# A nanobody against a Comamonas ABM domain, substitution by substitution

The surface in question belongs to an ABM domain-containing protein from Comamonas. It takes in several beta strands, the helices beside them and a loop near the start of the chain, and it mixes nonpolar side chains with charged and polar ones.

Target sequence: MVCSAHPRRPGLTEPLNLIVTLQPRAGCLPDVVSTLTTLAQASRQEAGCLRYDVAVGKELVYLFEAWTDRQALAAHEKEAHFVLGVAALNRLCESQRVEFVEWQGPG

The binder is a nanobody, a single antibody domain with three variable loops called CDR1, CDR2 and CDR3. Its residues are numbered sequentially along the chain, without an antibody numbering scheme.

Starting nanobody: QVQLVESGGGLVQAGGSLRLSCAVSGRTFGVNFTGWFRQAPGKEREFVAGIDWWDGKTYVADSAKGRFTISRDNAKNSVYLQMDSLKPEDTALYYCAAVRYFGGFSPDVPSEYDYWGQGTQVTVSS

This is the structural model for those sequences.
């Protein structure tokens, strides 16, 4: 029996919120951060981008995104900066995980 | 859309080996898990093996343990199924499947997967 402790898939409400977690390959942390910094600069210029923040932990890199709606996220994923950026991230990272989240408000 | 293209199927004698490949393309960022399923004529689609892109943890069905090995190449957005010691009972259409933007699910349940390939035929003669 699958344990019922694993979370149910969250509903996709707008705005869409994403957390990206990246594990750089050995020695690649600075290149991952540089790639994300460049990607973030371009992504923030997109009309539907509400948040695109890069955070560096001890061994992992995190990206916090928010998009006005599903169409904005879809448009983002077609941009040249997205396509080139994620291709670079795929080479520089051992693994990555992208999750839709619902931020919990005050309380 | 995410596209999945399987290759490497074919005809092989019992005891032989094949290596299946699944190339994942299109909007691939955020594909969190890739699995292999197979379907023999008149049977339901069954889970064979799967791999978590984050930590590389693998899941292998009991019928395939010790014989099949799943691996990934993140740079090529590809997943591989090495099939050794093949038996006639392994004859089936093999499908690659993927989950995008999702953290938790049951890897052996077909309805949990968002994207499916067209399949590659594996035929094992006795």
């Amino acid at each position: 029996m699958v344990c019922s402790a694993h979370p149910r898939r969250p509903g996709l409400t707008e705005p869409l919120n994403l957390i990206v977690t990246l594990q750089p390959r050995a020695g690649c942390l600075p290149d991952v951060v540089s790639t994300l910094t460049t990607l973030a600069q371009a992504s923030r210029q997109e009309a539907g981008c509400l948040r695109y923040d890069v955070a560096v932990g001890k061994e992992l890199v995190y990206l916090f995104e928010a998009w006005t709606d599903r169409q904005a996220l879809a448009a983002h994923e077609k941009e040249a900066h997205f396509v080139l950026g994620v291709a670079a991230l795929n080479r520089l990272c051992e693994s990555q995980r992208v999750e839709f989240v619902e931020w919990q408000g005050p309380g | 859309q995410v596209q999945l293209v399987e290759s490497g199927g074919g005809l092989v004698q019992a005891g032989g080996s094949l290596r299946l490949s699944c190339a994942v393309s299109g909007r691939t960022f955020g594909v969190n898990f890739t699995g292999w399923f197979r379907q023999a004529p008149g049977k339901e689609r069954e889970f064979v093996a799967g791999i978590d892109w984050w930590d590389g943890k693998t899941y292998v069905a009991d019928s395939a343990k010790g014989r099949f090995t799943i691996s990934r190449d993140n740079a090529k957005n590809s997943v591989y199924l090495q099939m050794d010691s093949l038996k006639p009972e392994d004859t089936a259409l093999y499908y690659c499947a993927a989950v995008r933007y999702f953290g938790g699910f049951s890897p052996d349940v077909p309805s949990e997967y968002d994207y499916w390939g067209q399949g590659t035929q594996v035929t094992v003669s006795s």

Every structure and outcome here is computed, and none has been measured. Each round makes substitutions in the current lead, the best design so far, and compares the result with it. The starting nanobody is the first lead, and the prediction cannot place it reliably on the target.

## Y101N and S106R

What happens when CDR3 trades an aromatic ring for a small amide and gains a positive charge? The variant comes out about level in the prediction. Neither it nor the starting nanobody settles into a dependable position, so there are no contacts to compare, and both substitutions are left behind.

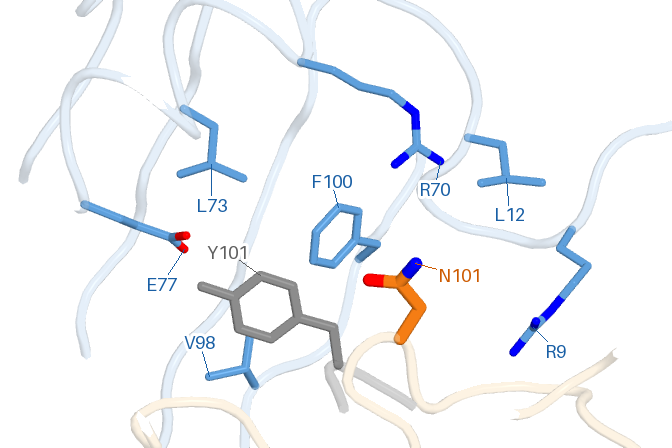
Y101N is shown with target Arg9, Leu73, Glu77 and Phe100, with the old side chain gray, the new one orange and target residues blue. Here and below, any dashes link polar atoms that lie close in one sampled model; a bond that most other predictions lack is treated as absent in the text.

## G30L and W54F

How does the binder fare with leucine replacing a CDR1 glycine and a smaller ring in CDR2? It comes out behind in the prediction. Leucine restricts the backbone more than glycine, and phenylalanine offers less surface than tryptophan. With the placement still uncertain, however, contacts cannot explain the setback or assign it to either change. The starting sequence stays.

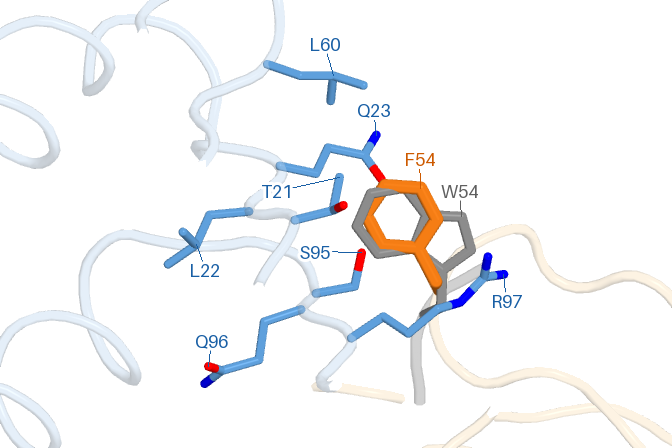
W54F appears alongside target Thr21, Gln23, Leu60 and Arg97.

## G30F

What about phenylalanine at binder position 30, with nothing else changed? The prediction is essentially unchanged. The ring adds nonpolar surface to CDR1, but the nanobody still has no well-defined seat on the target, and the substitution is not kept.

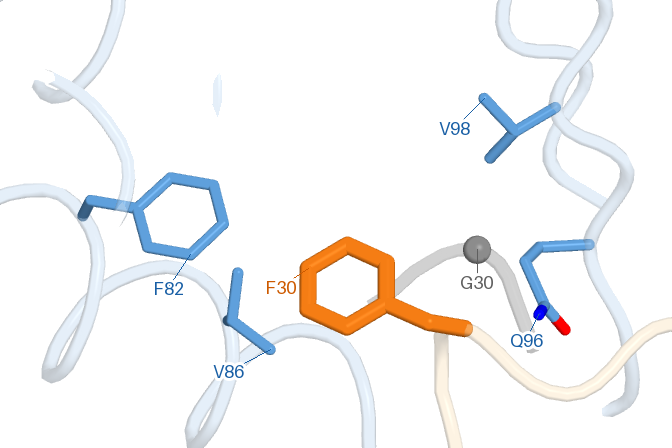
G30F is drawn with target Phe82, Val86, Gln96 and Val98.

## W54F and F102L

Does it help to shrink an aromatic side chain in both CDR2 and CDR3? This pair comes out ahead in the prediction and becomes the current lead.

A defined interface now appears. Binder Phe54 lies against target Thr21, Ser95, Gln96 and Arg97. Binder Leu102 rests on target Arg97 and Glu99, whose side chains have nonpolar stretches beneath their charged tips. Its backbone also hydrogen-bonds to the backbone of target Val98 and Phe100, much as neighboring strands pair in a sheet.

Smaller side chains may let the loops approach this strand more closely. Since W54F was also part of a variant that fell behind, it is tempting to credit the leucine, but neither substitution has been tested alone.

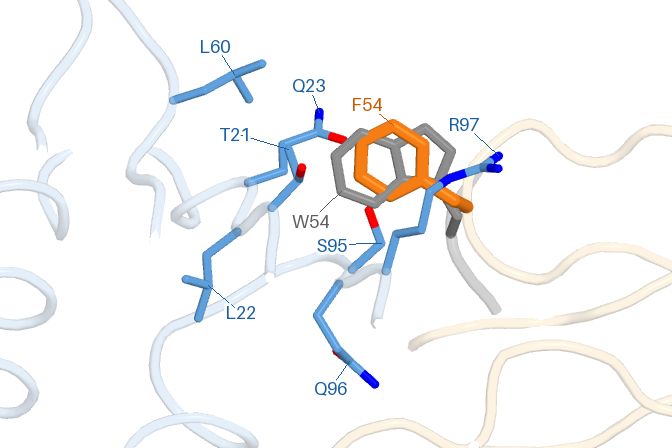
W54F is shown with target Thr21, Ser95, Gln96 and Arg97.

## R100P

What does proline do in place of the CDR3 arginine? The design comes out far behind in the prediction. In the lead, binder Arg100 lies against target Glu77 and forms a salt bridge with it, a pairing of opposite charges. With proline, the whole nanobody loses its reliable placement.

Proline removes the charge, constrains the backbone and has no amide hydrogen to donate, so both the lost bridge and an altered loop shape could contribute. Arg100 stays.

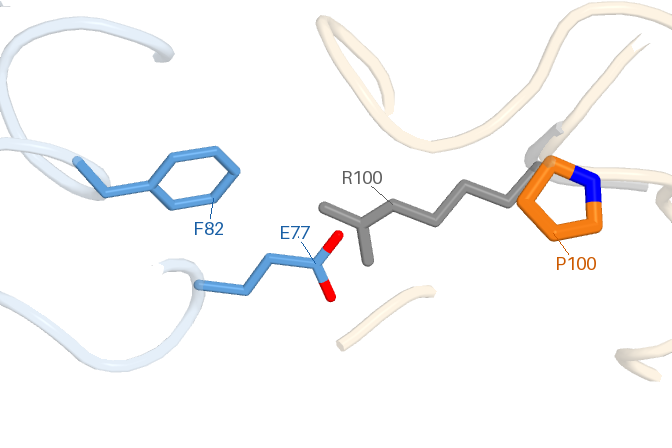
R100P is pictured with target Glu77 and Phe82.

## G26D and F29M

How does CDR1 respond to an added acid and a flexible chain in place of a ring? The result is roughly a tie in the prediction. Binder position 26 makes no lasting contact as glycine or aspartate. Binder Phe29 sits among target Val20, Leu22, Phe82, Val86, Leu89, Gln96 and Val98, a mostly hydrophobic patch, whereas Met29 reaches only Val86 and Gln96.

The contacts do not explain why this loss costs so little. The lead remains as it was.

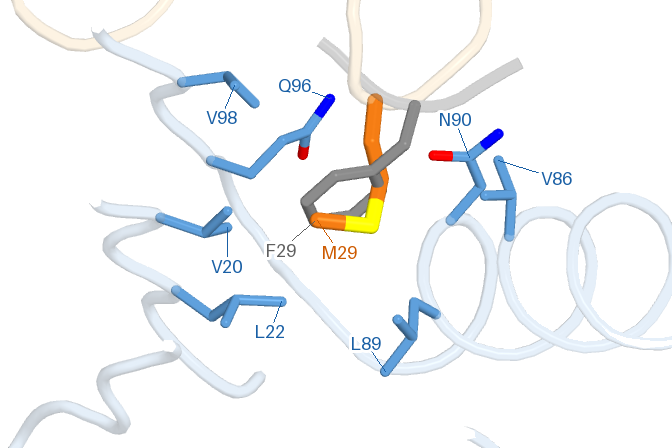
F29M is shown with target Val20, Leu22, Val86, Leu89 and Gln96.

## T34S and V99I

Do conservative changes in CDR1 and CDR3 make a difference? The variant comes out about even in the prediction. Binder residue 34 has no consistent contact with the target in either form, and residue 99 only grazes target Arg9, whether valine or isoleucine. Removing or adding a methyl group probably matters little where so little is touched. Neither change is carried forward.

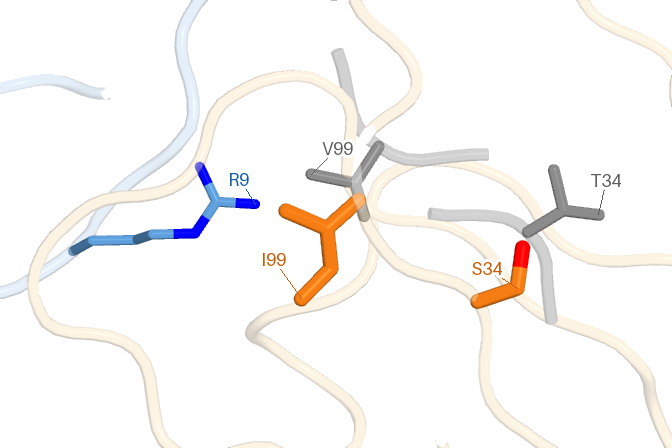
V99I and T34S are shown with target Arg9.

## G104F

What follows when a CDR3 glycine acquires a large aromatic side chain? The design comes out far ahead in the prediction and takes over as the lead.

Binder Gly104 only brushed target Arg9 and Pro10. Phe104 settles against target Gly11 and Leu12 in the N-terminal loop and against Phe100, Val101 and Glu102 near the other end of the chain. The ring apparently covers surface that glycine left unused.

Its neighbors adjust too. Binder Leu102 and Gly103 gain backbone hydrogen bonds to target Arg9, and binder Tyr101 now touches target Glu77. Hydrogen bonds from binder Asn74 to target Glu94 and from binder Glu112 to target Arg9 disappear, a cost the new packing seems to outweigh.

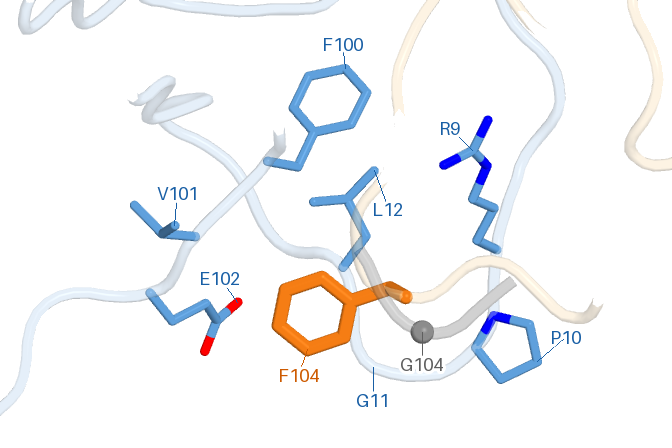
G104F is drawn with target Gly11, Leu12, Phe100, Val101 and Glu102.

## G30F

How does phenylalanine at binder position 30 fare in the present lead? This time it comes out ahead in the prediction, and it is kept.

Gly30 had no persistent contact, while Phe30 packs against target Phe82, an aromatic partner on a helix. Binder Phe29 gains a backbone hydrogen bond to target Gln96, and binder Phe54 reaches target Leu60. Binder Asn32 stops packing against target Arg97, as does binder Tyr101 against target Glu77.

The same substitution made no real difference in the starting nanobody. A plausible reading is that the ring helps only once the rest of the interface holds it near a partner.

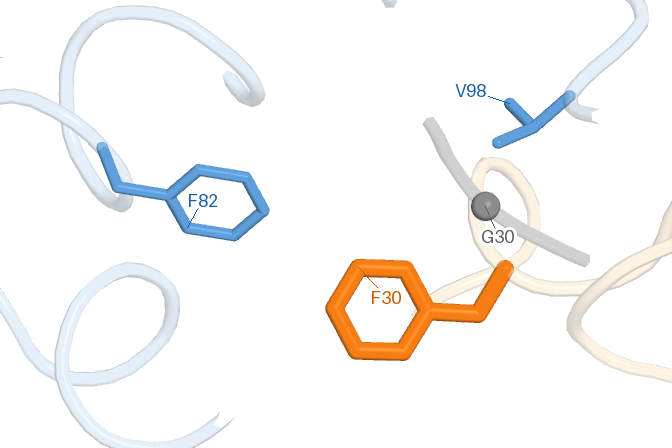
G30F appears with target Phe82 and Val98.

## V31H

What if the next CDR1 residue becomes histidine? The prediction has it coming out behind. Binder Val31 lightly touched target Gln96, and His31 keeps no regular contact at all. Binder Phe29 also loses target Leu22, and binder Phe54 loses target Leu60.

The larger, more polar side chain may shift the loops, which would explain how a residue with so little direct contact can matter. Valine is retained.

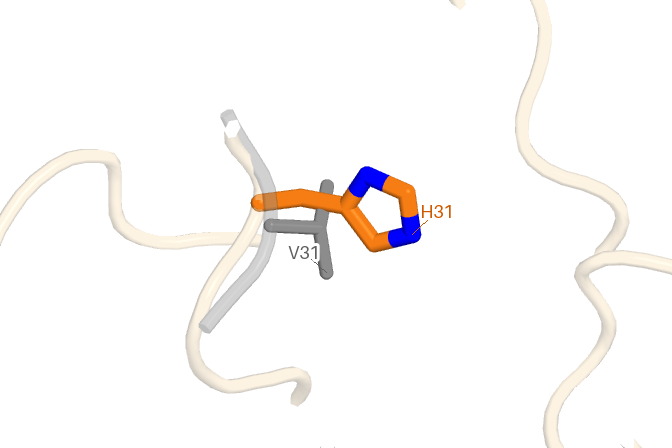
V31H is shown with no target residue close enough to be drawn.

## R100E and Y101L

Can CDR3 take a charge reversal together with leucine in place of tyrosine? The variant comes out far behind in the prediction, and its position on the target becomes uncertain.

In the lead, binder Arg100 pairs with target Glu77, which a glutamate would be expected to repel. Binder Tyr101 packs against target Leu18, Leu73, Val98 and Phe100, hydrogen-bonds to Glu77, and makes a backbone hydrogen bond to Arg9. Leucine is hydrophobic but shorter and lacks the hydroxyl. Either change could account for the loss, and both are dropped.

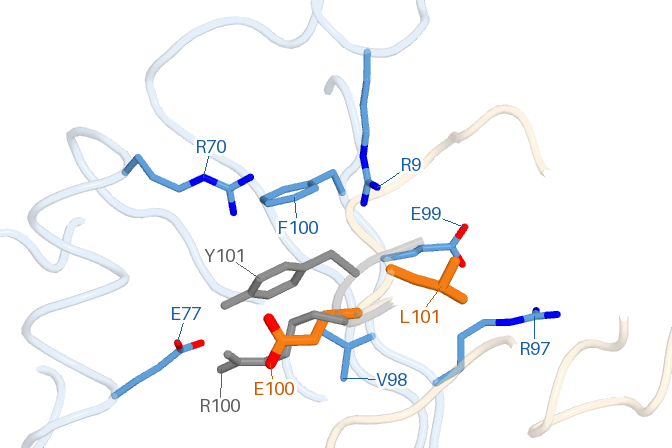
Y101L and R100E are laid onto the earlier design's pose, with target Arg9, Glu77, Val98 and Phe100.

## Y101K

With target Glu77 nearby, how does lysine serve at binder position 101? It comes out far behind in the prediction. The tyrosine's contacts give way to a complex with no dependable arrangement.

Lysine could in principle pair with the glutamate, but it would bring a charge, and no ring, to the hydrophobic site formed by target Leu18, Leu73, Val98 and Phe100. Tyrosine seems to suit both the nonpolar surface and the acid beside it, and it stays. Y101N probably showed no such cost because the starting nanobody had no settled interface to lose.

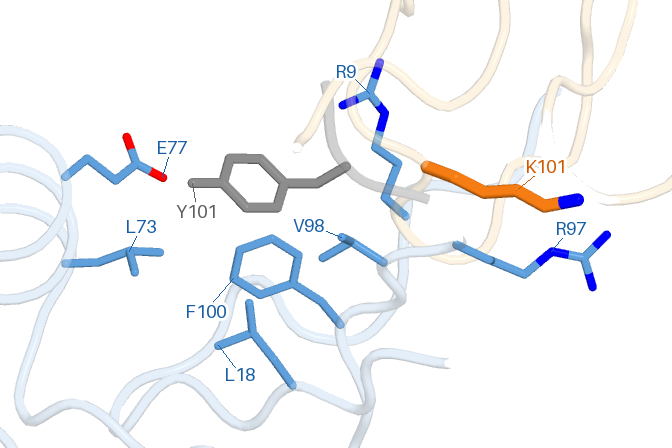
Y101K is pictured with target Leu18, Leu73, Glu77, Val98 and Phe100.

## D55N

Does removing a negative charge from CDR2 matter? The prediction hardly moves. Binder Asp55 only skims target Arg97 in this lead, and the similarly shaped Asn55 does the same. So slight a contact presumably gains little from the charge. The lead keeps its aspartate.

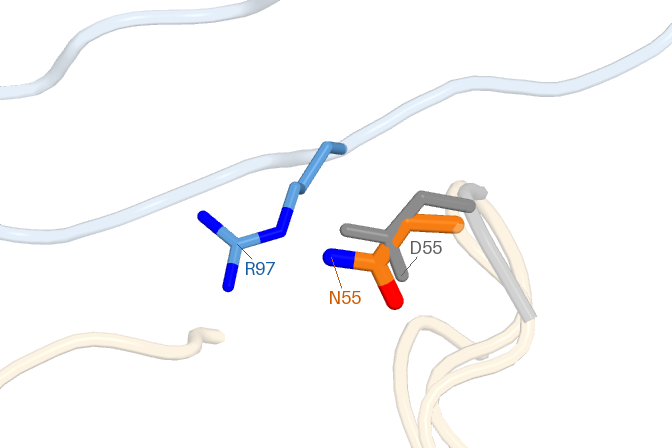
D55N is shown with target Arg97.

## T28R and F29Y

What comes of giving CDR1 an arginine and adding a hydroxyl to the neighboring ring? Together they come out ahead in the prediction, giving a new lead.

Binder Thr28 made only glancing contact with target Asn90 and Gln96, whereas Arg28 forms a backbone hydrogen bond to Gln96. Binder Tyr29 keeps the phenylalanine's contacts with target Val86 and Gln96, exchanges Leu22 and Leu89 for Phe82 and Val98, and adds a backbone hydrogen bond to Asn90. Elsewhere, binder Asn32 gains a hydrogen bond to target Gln96, and binder Glu112 forms a salt bridge with target Arg9.

The loop appears to seat itself better around target Gln96, though the credit cannot be divided between the substitutions.

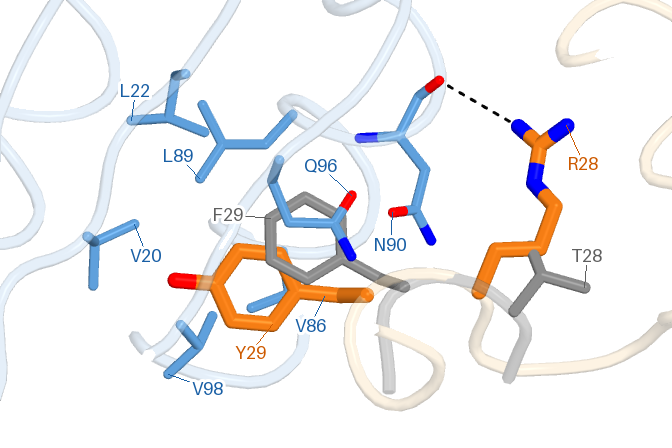
F29Y and T28R are drawn with target Leu22, Val86, Asn90, Gln96 and Val98.

## F54W and Y101I

What happens when tryptophan returns to CDR2 and isoleucine replaces the CDR3 tyrosine? This combination comes out far behind in the prediction.

Binder Trp54 touches the same target residues as Phe54: Thr21, Gln23, Leu60, Ser95, Gln96 and Arg97. Binder Ile101 keeps the backbone bond to target Arg9 and the packing on Leu18, Val98 and Phe100, and adds Glu99, but it no longer reaches Leu73 or Glu77. Binder Phe104 loses target Arg9 and Leu12, and a salt bridge that the lead has between binder Asp55 and target Arg97 breaks. Binder Glu112 gains packing against target Arg9.

The missing tyrosine is a likely cause, given the lysine result, but the bulkier tryptophan may share the blame. Neither is kept.

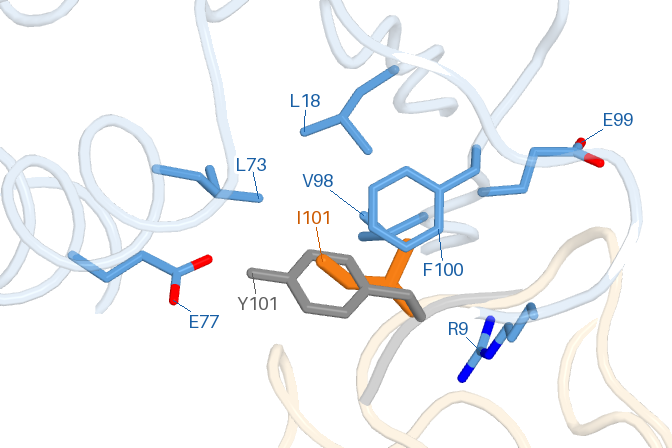
Y101I appears with target Leu18, Leu73, Glu77, Val98 and Phe100.

## F30V and W53K

How does the design respond when aromatic residues in CDR1 and CDR2 become valine and lysine? It comes out far behind in the prediction and can no longer be placed with confidence.

Binder Phe30 lay against target Glu77 and Phe82, which the shorter valine may not reach. Binder Trp53 made only faint contact with target Ser95, but it might support the loop's shape, and lysine adds a positive charge. Earlier leads held their position with glycine at 30, so losing that ring may not be the whole explanation. The lead is unchanged.

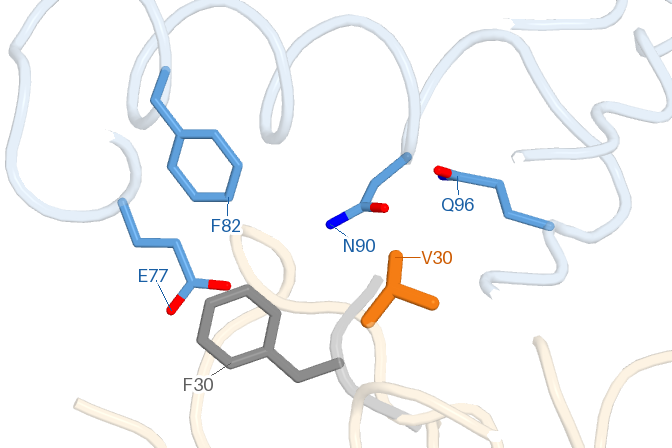
F30V is shown with target Glu77, Phe82, Asn90 and Gln96.

## What this target wants from a binder

The best design overall carries T28R, F29Y, G30F, W54F, F102L and G104F. It comes out far ahead of the starting nanobody in the prediction, with a confidently modelled interface.

Final nanobody: QVQLVESGGGLVQAGGSLRLSCAVSGRRYFVNFTGWFRQAPGKEREFVAGIDWFDGKTYVADSAKGRFTISRDNAKNSVYLQMDSLKPEDTALYYCAAVRYLGFFSPDVPSEYDYWGQGTQVTVSS

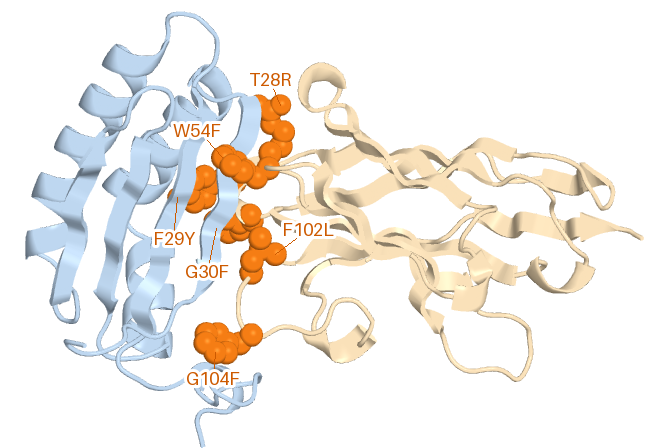
The whole final complex is shown with the target pale blue, the binder pale orange and the side chains that differ from the start as orange spheres.

In CDR3, the predictions favor arginine at binder position 100 to pair with target Glu77, and tyrosine at 101 to meet the same acid while covering the hydrophobic site beside it. Leucine suits 102, where the backbone pairs with target Val98 and Phe100. Phenylalanine at 104, between the target's N-terminal loop and its last strand, gives the clearest gain from a single substitution. The CDR3 backbone and binder Glu112 also hold target Arg9.

In CDR1, they favor aromatic rings at 29 and 30 against the helix bearing target Phe82, valine at 31, and hydrogen bonds from the loop backbone and Asn32 to target Gln96. In CDR2, the favored design lays Phe54 across the target's strands, with Asp52 and Asp55 pairing with target Arg97, although the charge at 55 was dispensable when tested.

The predictions argue against proline at binder position 100, lysine at 101 and histidine at 31. Glutamate at 100, aliphatic residues at 101, valine at 30, lysine at 53 and a return to tryptophan at 54 also call for caution, although each fell behind only as part of a pair.